Biochemist: Which surface of the target does this nanobody cover?

Structural biologist: A patch of helices and adjoining loops on a carrier domain-containing protein from Streptosporangiales. Every structure and effect on binding here comes from computation rather than experiment.

Biochemist: The target sequence is: MTELTQRLVAFIQDNLVLDGDDIKVDETTPLLVSGLLDSLRTARLLNFLRKDVGVPVPAAKLDPENFKDVATIVAMVRELESV

The starting nanobody is: EVQLVESGGRLVRTGGSLRLSCAASGLTSGYYVMSWFRQAPGKEREVVADIESEDGVTWHADFVKGRFTISRDNAKNTVYLQMNSLKPEDTAVYYCARYEFTGGSILKHWGQGTQVTVSS

This is the structural model for those sequences.
């Protein structure tokens, strides 16, 4: 598991999973279809990517296919970094 | 229901400037991103710039860097695209888009578009 993958899993587990939820997050945990990403949590995730990871996500990438799970988000971020 | 109405597109000379407006209504609360896209004849739509609701952070595509600026007026629910140093290759229909983030989905709304034509 890459450093970015570990950071994203930890961020989601620590900041987006509510106390009392029995959800253990890994790189394949469904984020959108599970309902884990609501409007506020998605904003926090996008701000984490912009501010902490340093990779702003342009509107062209705001497609549900890109936010299915952490592995997919990492792939998207790597693509954005190589441009 | 979200409605987006673009305005301000017209014919301008190379080197000229133009400001596009996108008035939004029927909005929901929550996190959103507003964007400008453009589509030239025979080409796919491409993202030009966006602005997000929480902190107003902007992003601009490299091909408009230093020439176009996205901004917003929250009191009017309006997003702007200031276009400077216009070139013939900027000729396109410019579309406003709004992405609303809900649990389990990202909802995308499009305006009707406004034509920008840049002459030599």
């Amino acid at each position: 598991m890459t450093e970015l993958t570990q950071r994203l899993v930890a961020f989601i587990q620590d900041n987006l999973v509510l106390d009392g939820d029995d959800i253990k997050v890994d790189e394949t945990t469904p984020l959108l279809v599970s309902g884990l990403l609501d409007s506020l949590r998605t904003a926090r995730l996008l701000n984490f990517l912009r501010k902490d990871v340093g990779v702003p996500v342009p509107a062209a990438k705001l497609d549900p296919e890109n936010f299915k799970d952490v592995a997919t988000i990492v792939a998207m971020v790597r693509e954005l970094e190589s441009v | 229901e979200v409605q987006l109405v673009e305005s301000g597109g017209r014919l301008v000379r190379t080197g000229g400037s133009l400001r596009l407006s996108c008035a939004a209504s029927g909005l929901t609360s929550g996190y959103y991103v507003m964007s400008w896209f453009r589509q030239a004849p025979g080409k796919e739509r491409e993202v030009v710039a966006d602005i997000e609701s929480e902190d107003g952070v902007t992003w601009h595509a490299d091909f408009v860097k230093g020439r176009f600026t996205i901004s917003r007026d929250n009191a009017k629910n309006t997003v702007y695209l200031q276009m400077n140093s216009l070139k013939p290759e900027d000729t396109a229909v410019y579309y406003c888009a709004r992405y609303e983030f809900t649990g389990g989905s990202i909802l995308k709304h499009w305006g009707q578009g406004t034509q920008v034509t840049v002459s030599s």

Numbering runs sequentially along each chain, with no antibody scheme. Should the binder's CDR3 mutation p.Gly104Trp be avoided?

Structural biologist: The starting design has no reliable pose, so Gly104's partners are unknown. But yes, predicted binding drops. The variant cannot be placed either, leaving the cause open. The start remains our baseline, which changes only when a variant beats it.

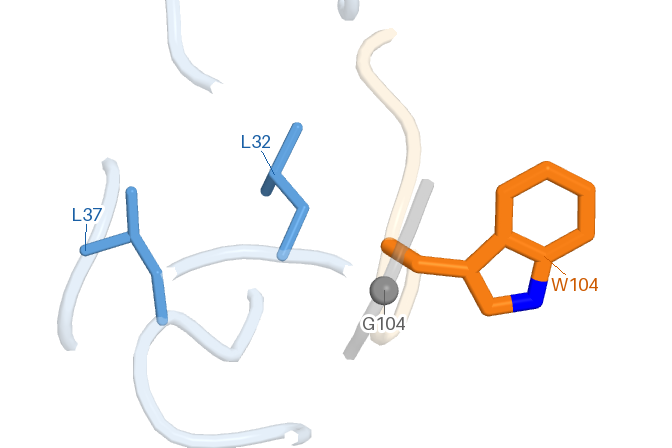
The p.Gly104Trp site with target Leu32 and Leu37, showing the old side chain gray, the new one orange and target residues blue. Here and below, any dashes link polar atoms that lie close in one sampled model; the discussion ignores those that don't recur across predictions.

Biochemist: How does p.Gly103Asp, next door, compare with the baseline?

Structural biologist: Gly103's contacts are equally unknown. The variant is predicted to bind more weakly, again without a dependable pose to explain why.

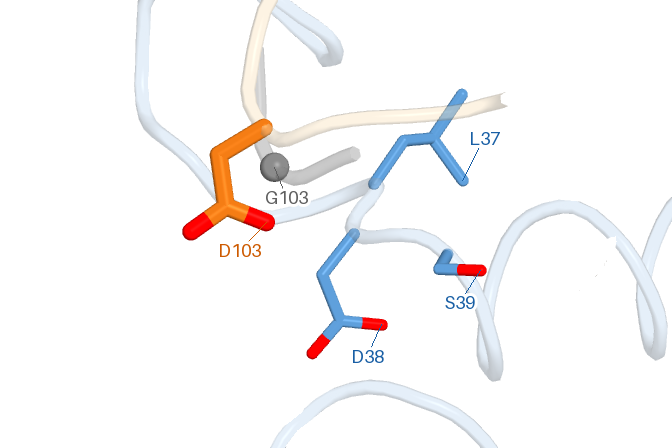
The p.Gly103Asp site with target Leu37, Asp38 and Ser39.

Biochemist: If built, would p.Glu54Leu in CDR2 with p.Ser105Asp in CDR3 beat the baseline?

Structural biologist: Neither original residue has assignable contacts. Most likely yes, the predictions say, and both mutations carry forward. A credible pose appears, with Leu54 grazing target Ala43 and Asp105 grazing target Pro64. Such light contacts explain little, and neither mutation can take sole credit.

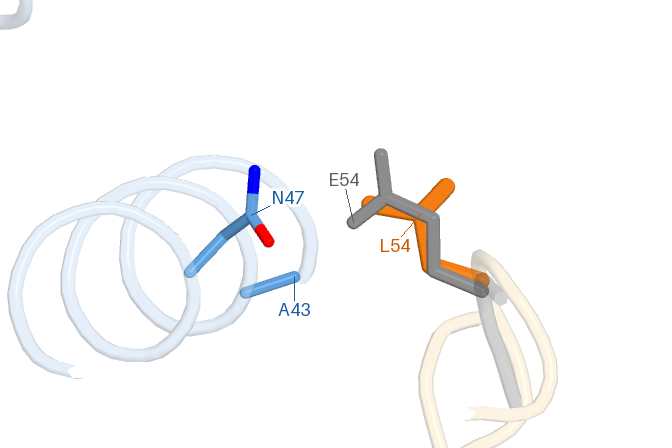
The p.Glu54Leu site with target Ala43 and Asn47.

Biochemist: Is p.Val57Thr a gain or a loss?

Structural biologist: Val57, in CDR2, rests against target Arg50. Seemingly a gain in modelled binding, so it joins the baseline. Threonine keeps that packing and hydrogen-bonds to Arg50, probably helping by offering a hydroxyl on a similarly shaped side chain.

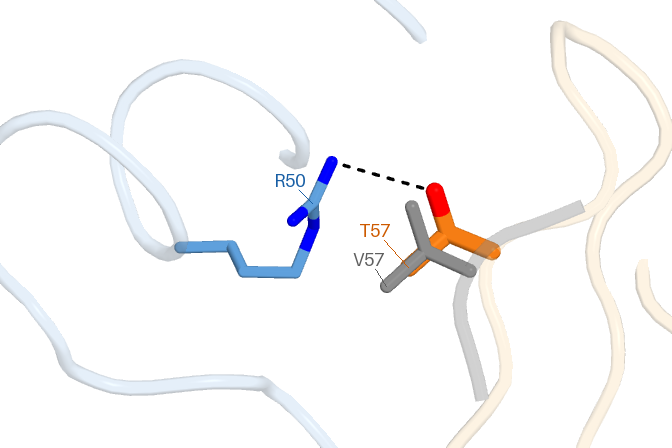
The p.Val57Thr site with target Arg50.

Biochemist: Should p.Phe101Leu be avoided?

Structural biologist: Phe101, in CDR3, sits against target Ser39, Thr42, Leu46 and Leu62, and its backbone hydrogen-bonds to Ser39. Yes, predicted binding drops sharply, and the pose becomes uncertain. Leucine may be too small to span that patch as the flat ring does.

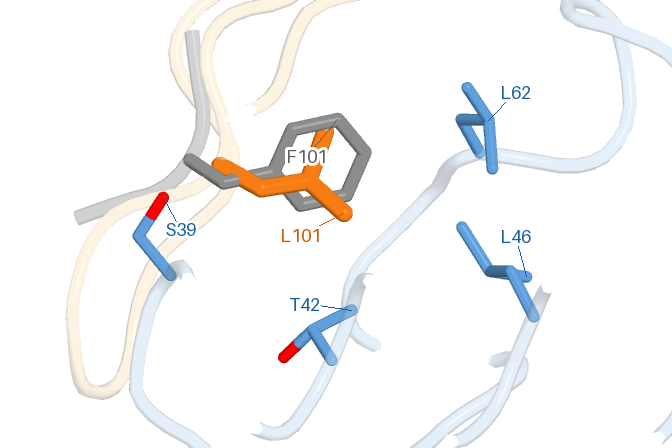
The p.Phe101Leu site with target Ser39, Thr42, Leu46 and Leu62.

Biochemist: Describe how p.Thr57Val with p.Tyr99Lys compares.

Structural biologist: Thr57 bonds to target Arg50. Tyr99, in CDR3, touches target Ala59 and Leu62 and hydrogen-bonds to Ala59's backbone. The pair is predicted to bind far more weakly, with no trustworthy pose. Lysine's charge may suit those nonpolar neighbours poorly, but the threonine hydroxyl goes too, so blame cannot be assigned.

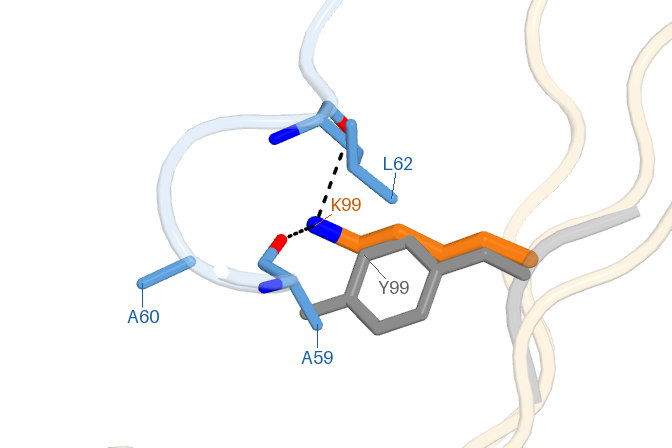
The p.Tyr99Lys site with target Ala59, Ala60 and Leu62.

Biochemist: Would a variant with p.Tyr31Thr and p.Trp59Ser beat the baseline?

Structural biologist: Tyr31, in CDR1, contacts target Ser39, Ala43 and Leu46, with a backbone hydrogen bond to Ser39. Trp59, in CDR2, covers target Pro56 and Pro58. Probably not; it is expected to fall far short. No clear pose remains, plausibly because small polar side chains cannot replace broad aromatic surfaces, though either loss could dominate.

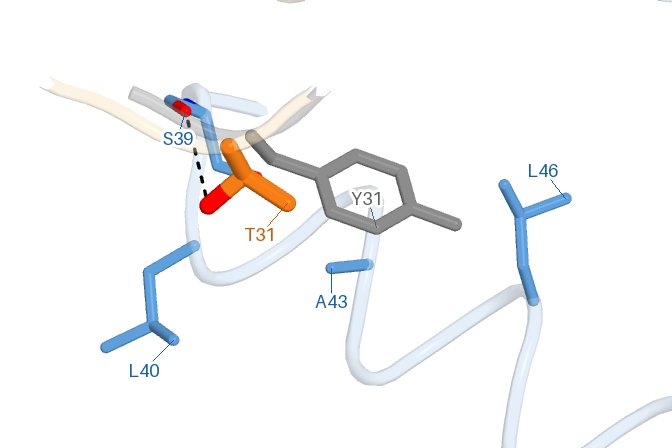
The p.Tyr31Thr site with target Ser39, Leu40, Ala43 and Leu46.

Biochemist: In your view, is p.Phe101Tyr a gain or a loss?

Structural biologist: That is the ring lying against target Thr42, Leu46 and Leu62. Seemingly a large loss in predicted binding, and the binder can no longer be placed reliably. The added hydroxyl may lack room or a polar partner. Together with leucine's result, this suggests a close fit around phenylalanine.

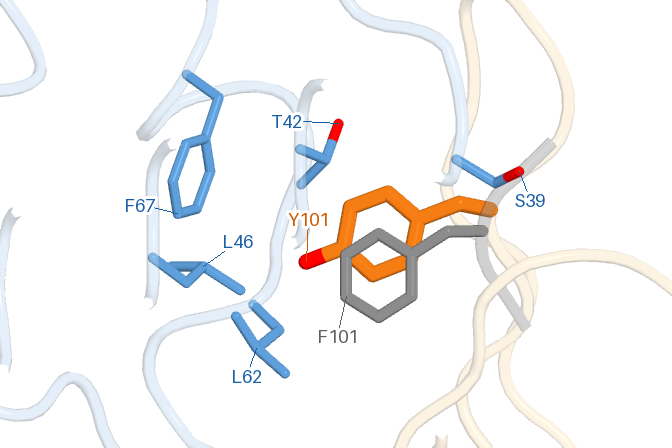
The p.Phe101Tyr site with target Ser39, Thr42, Leu46, Leu62 and Phe67.

Biochemist: Should p.Gly30Lys with p.Ile106Tyr be avoided?

Structural biologist: Gly30, in CDR1, brushes target Ser39, while Ile106, in CDR3, meets target Leu62, Asp63, Pro64 and Phe67. Yes, computed binding drops. Lys30 finds no lasting partner, while Tyr106 adds target Thr42. Other contacts appear, including a salt bridge from binder Asp50 to target Arg50, but binder Tyr31 loses its Ser39 bond and Leu46 packing. The pair may shift the interface at a cost the new contacts cannot repay.

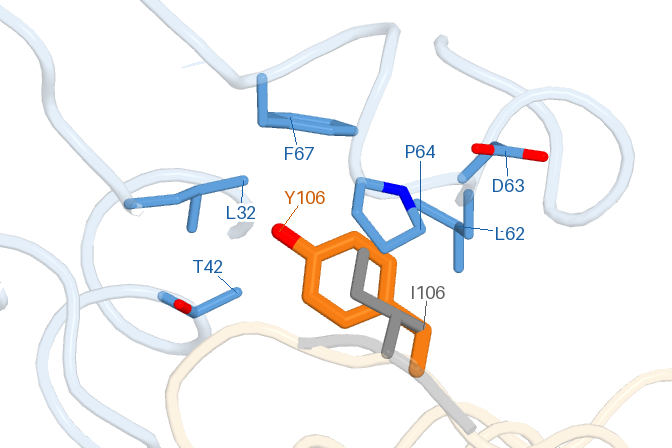
The p.Ile106Tyr site with target Thr42, Leu62, Asp63, Pro64 and Phe67.

Biochemist: How does p.Tyr99Trp bind relative to the baseline?

Structural biologist: Tyr99 lies against target Ala59 and Leu62, bonding to the former's backbone. The variant binds much more weakly in the predictions and has no convincing pose. The double ring is perhaps too bulky here.

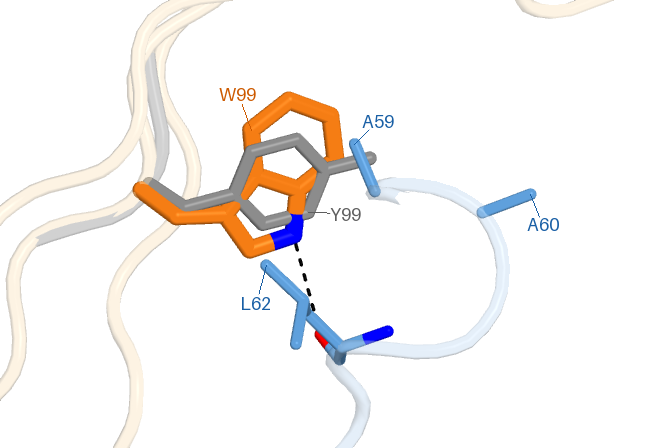
The p.Tyr99Trp site with target Ala59, Ala60 and Leu62.

Biochemist: Assuming p.Tyr31Phe were built, would it come out ahead?

Structural biologist: Tyr31 leans on target Ser39, Ala43 and Leu46. Probably not; it is predicted to fall short. Phenylalanine keeps that packing and the backbone bond to Ser39, so the contacts do not explain the hydroxyl's advantage.

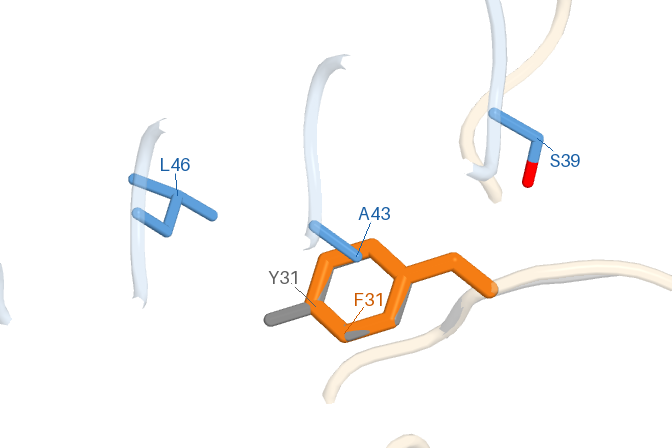
The p.Tyr31Phe site with target Ser39, Ala43 and Leu46.

Biochemist: Does p.Thr102Ser count as a gain or a loss?

Structural biologist: Thr102, in CDR3, only skims target Leu37. Seemingly a loss, as modelled. Serine makes no persistent contact, and binder Phe101 loses target Leu46. Threonine's branched side chain may help position the neighbouring ring.

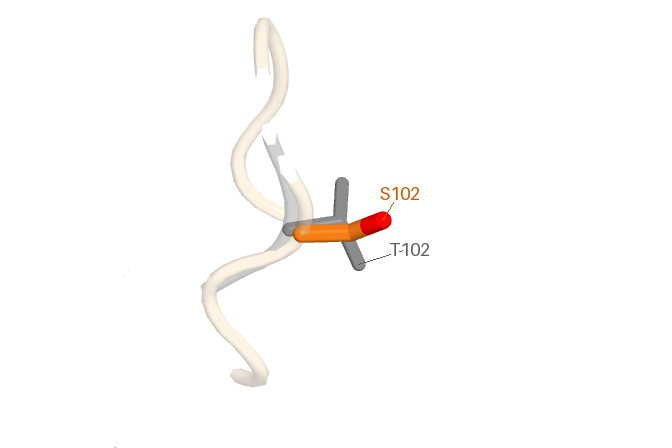
The p.Thr102Ser site, with no target residue close enough to draw.

Biochemist: Should p.Tyr99Ser with p.Gly103Arg be avoided?

Structural biologist: Tyr99 engages target Ala59 and Leu62, while Gly103 just reaches target Leu37 and Asp38. No, the pair greatly boosts predicted binding and becomes the baseline. Ser99 keeps only Leu62, but Arg103 lies along target Gly35 and Asp38 and hydrogen-bonds to Gly35's backbone. Binder Gly104 and Lys108 gain bonds to the backbones of target Leu37 and Ala59, respectively. These bonds probably help, though the mutations' shares cannot be separated.

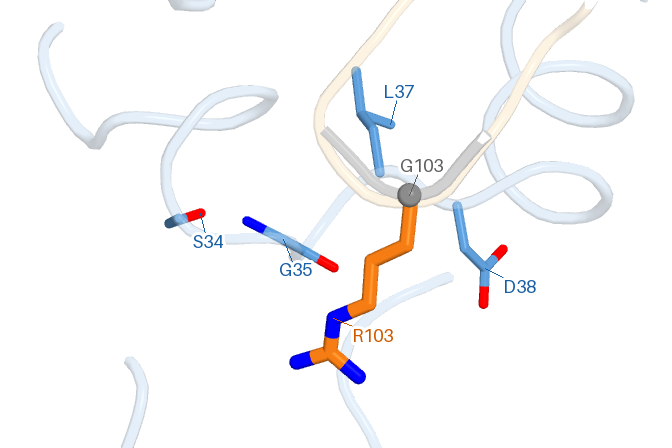
The p.Gly103Arg site with target Ser34, Gly35, Leu37 and Asp38.

Biochemist: Describe how p.Arg103Leu compares with that baseline.

Structural biologist: Arg103 has that bond to target Gly35 and sits beside Asp38. The variant is expected to bind more weakly. Leucine still touches both, but the Gly35 bond disappears, as does binder Gly104's bond to Leu37. Packing alone seems insufficient. A preference for a positive hydrogen-bond donor near acidic Asp38 would also fit aspartate's earlier result.

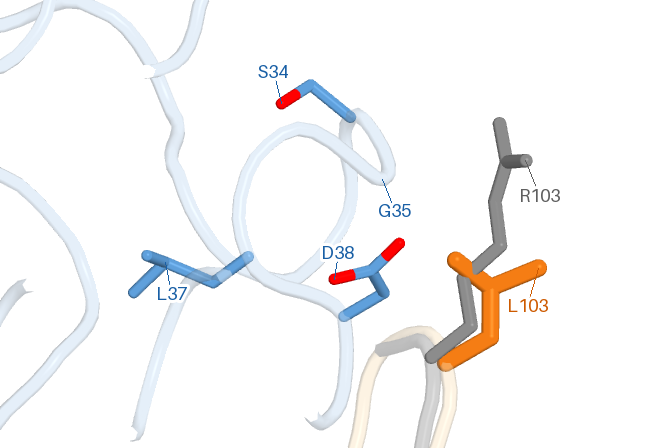
The p.Arg103Leu site with target Ser34, Gly35, Leu37 and Asp38.

Biochemist: Would p.Thr57Val alone beat the baseline?

Structural biologist: In this baseline, Thr57 touches target Arg50 without the hydrogen bond. Probably not; they are predicted to be about even, so threonine stays. Valine packs there too, suggesting that the hydroxyl pays only when it bonds.

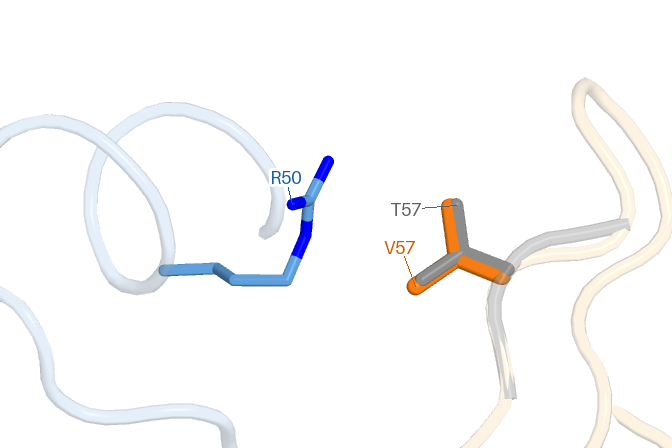
The p.Thr57Val site with target Arg50.

Biochemist: Is p.Phe101Leu with p.Ile106Phe a gain or a loss?

Structural biologist: Phe101 covers target Thr42, Leu46 and Leu62, and Ile106 meets target Leu62, Asp63, Pro64 and Phe67. Seemingly a heavy loss in computed binding, with no reliable pose. Leucine at 101 is already costly alone in an earlier baseline, and a ring at 106 apparently cannot compensate.

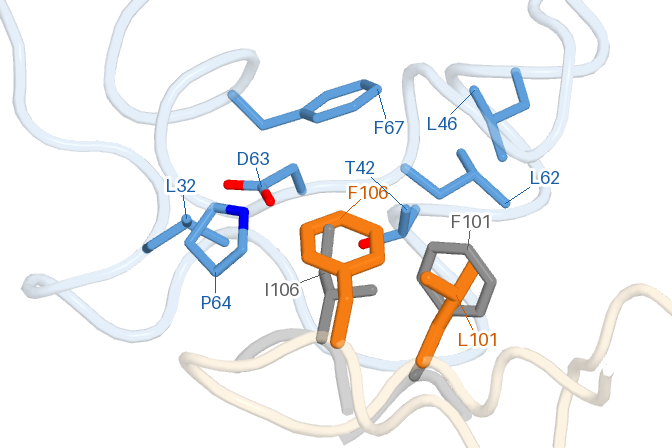
The p.Phe101Leu and p.Ile106Phe sites with target Thr42, Leu46, Leu62, Pro64 and Phe67.

Biochemist: Should p.Ser99Ile be avoided?

Structural biologist: Ser99 touches only target Leu62. No, it improves predicted binding and is kept. Isoleucine reaches target Ala59 too, likely suiting this nonpolar spot without tryptophan's bulk. Binder Ile106 gains target Leu32, and binder Lys108 trades its Ala59 bond for a salt bridge with target Asp63, although binder Tyr31 loses its packing against Ser39.

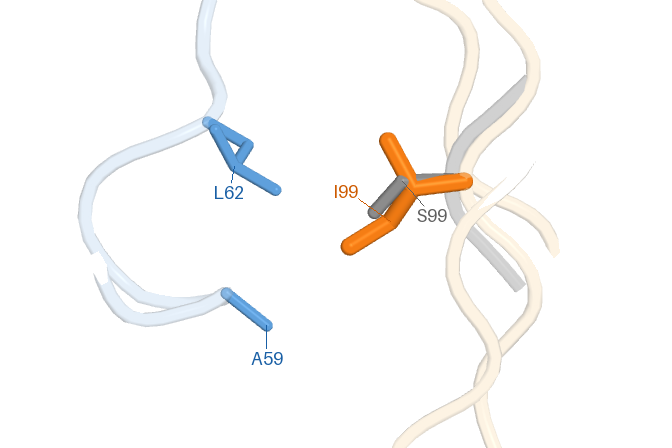
The p.Ser99Ile site with target Ala59 and Leu62.

Biochemist: Which design ranks highest overall?

Structural biologist: The one carrying p.Glu54Leu, p.Val57Thr, p.Tyr99Ile, p.Gly103Arg and p.Ser105Asp. It has a well-defined modelled interface and far better predicted binding than the start.

Its sequence is: EVQLVESGGRLVRTGGSLRLSCAASGLTSGYYVMSWFRQAPGKEREVVADIESLDGTTWHADFVKGRFTISRDNAKNTVYLQMNSLKPEDTAVYYCARIEFTRGDILKHWGQGTQVTVSS

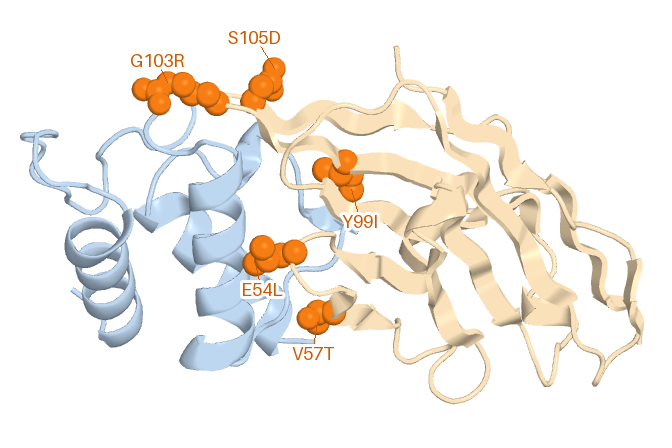
The whole final complex, with the target pale blue, the binder pale orange and side chains that differ from the start as orange spheres.

Biochemist: So what does this target want from a binder?

Structural biologist: The predictions favor a closely fitted nonpolar centre: phenylalanine at binder position 101 against target Thr42, Leu46 and Leu62, a medium aliphatic side chain at 99, and tyrosine at 31. Around it, they favor arginine at 103 to bond with the target's Gly35 loop, threonine at 102, and threonine or, depending on context, valine at 57.

Binder Trp59 and Ile106 cover target prolines, though neither is varied alone. Framework Phe37 and Val47 meet target Ala60, and binder Asp50, Gly104 and Lys108 add polar links.

The predictions disfavor leucine or tyrosine at 101, tryptophan at 99 or 104, aspartate or leucine at 103, and even small trims at 31 and 102.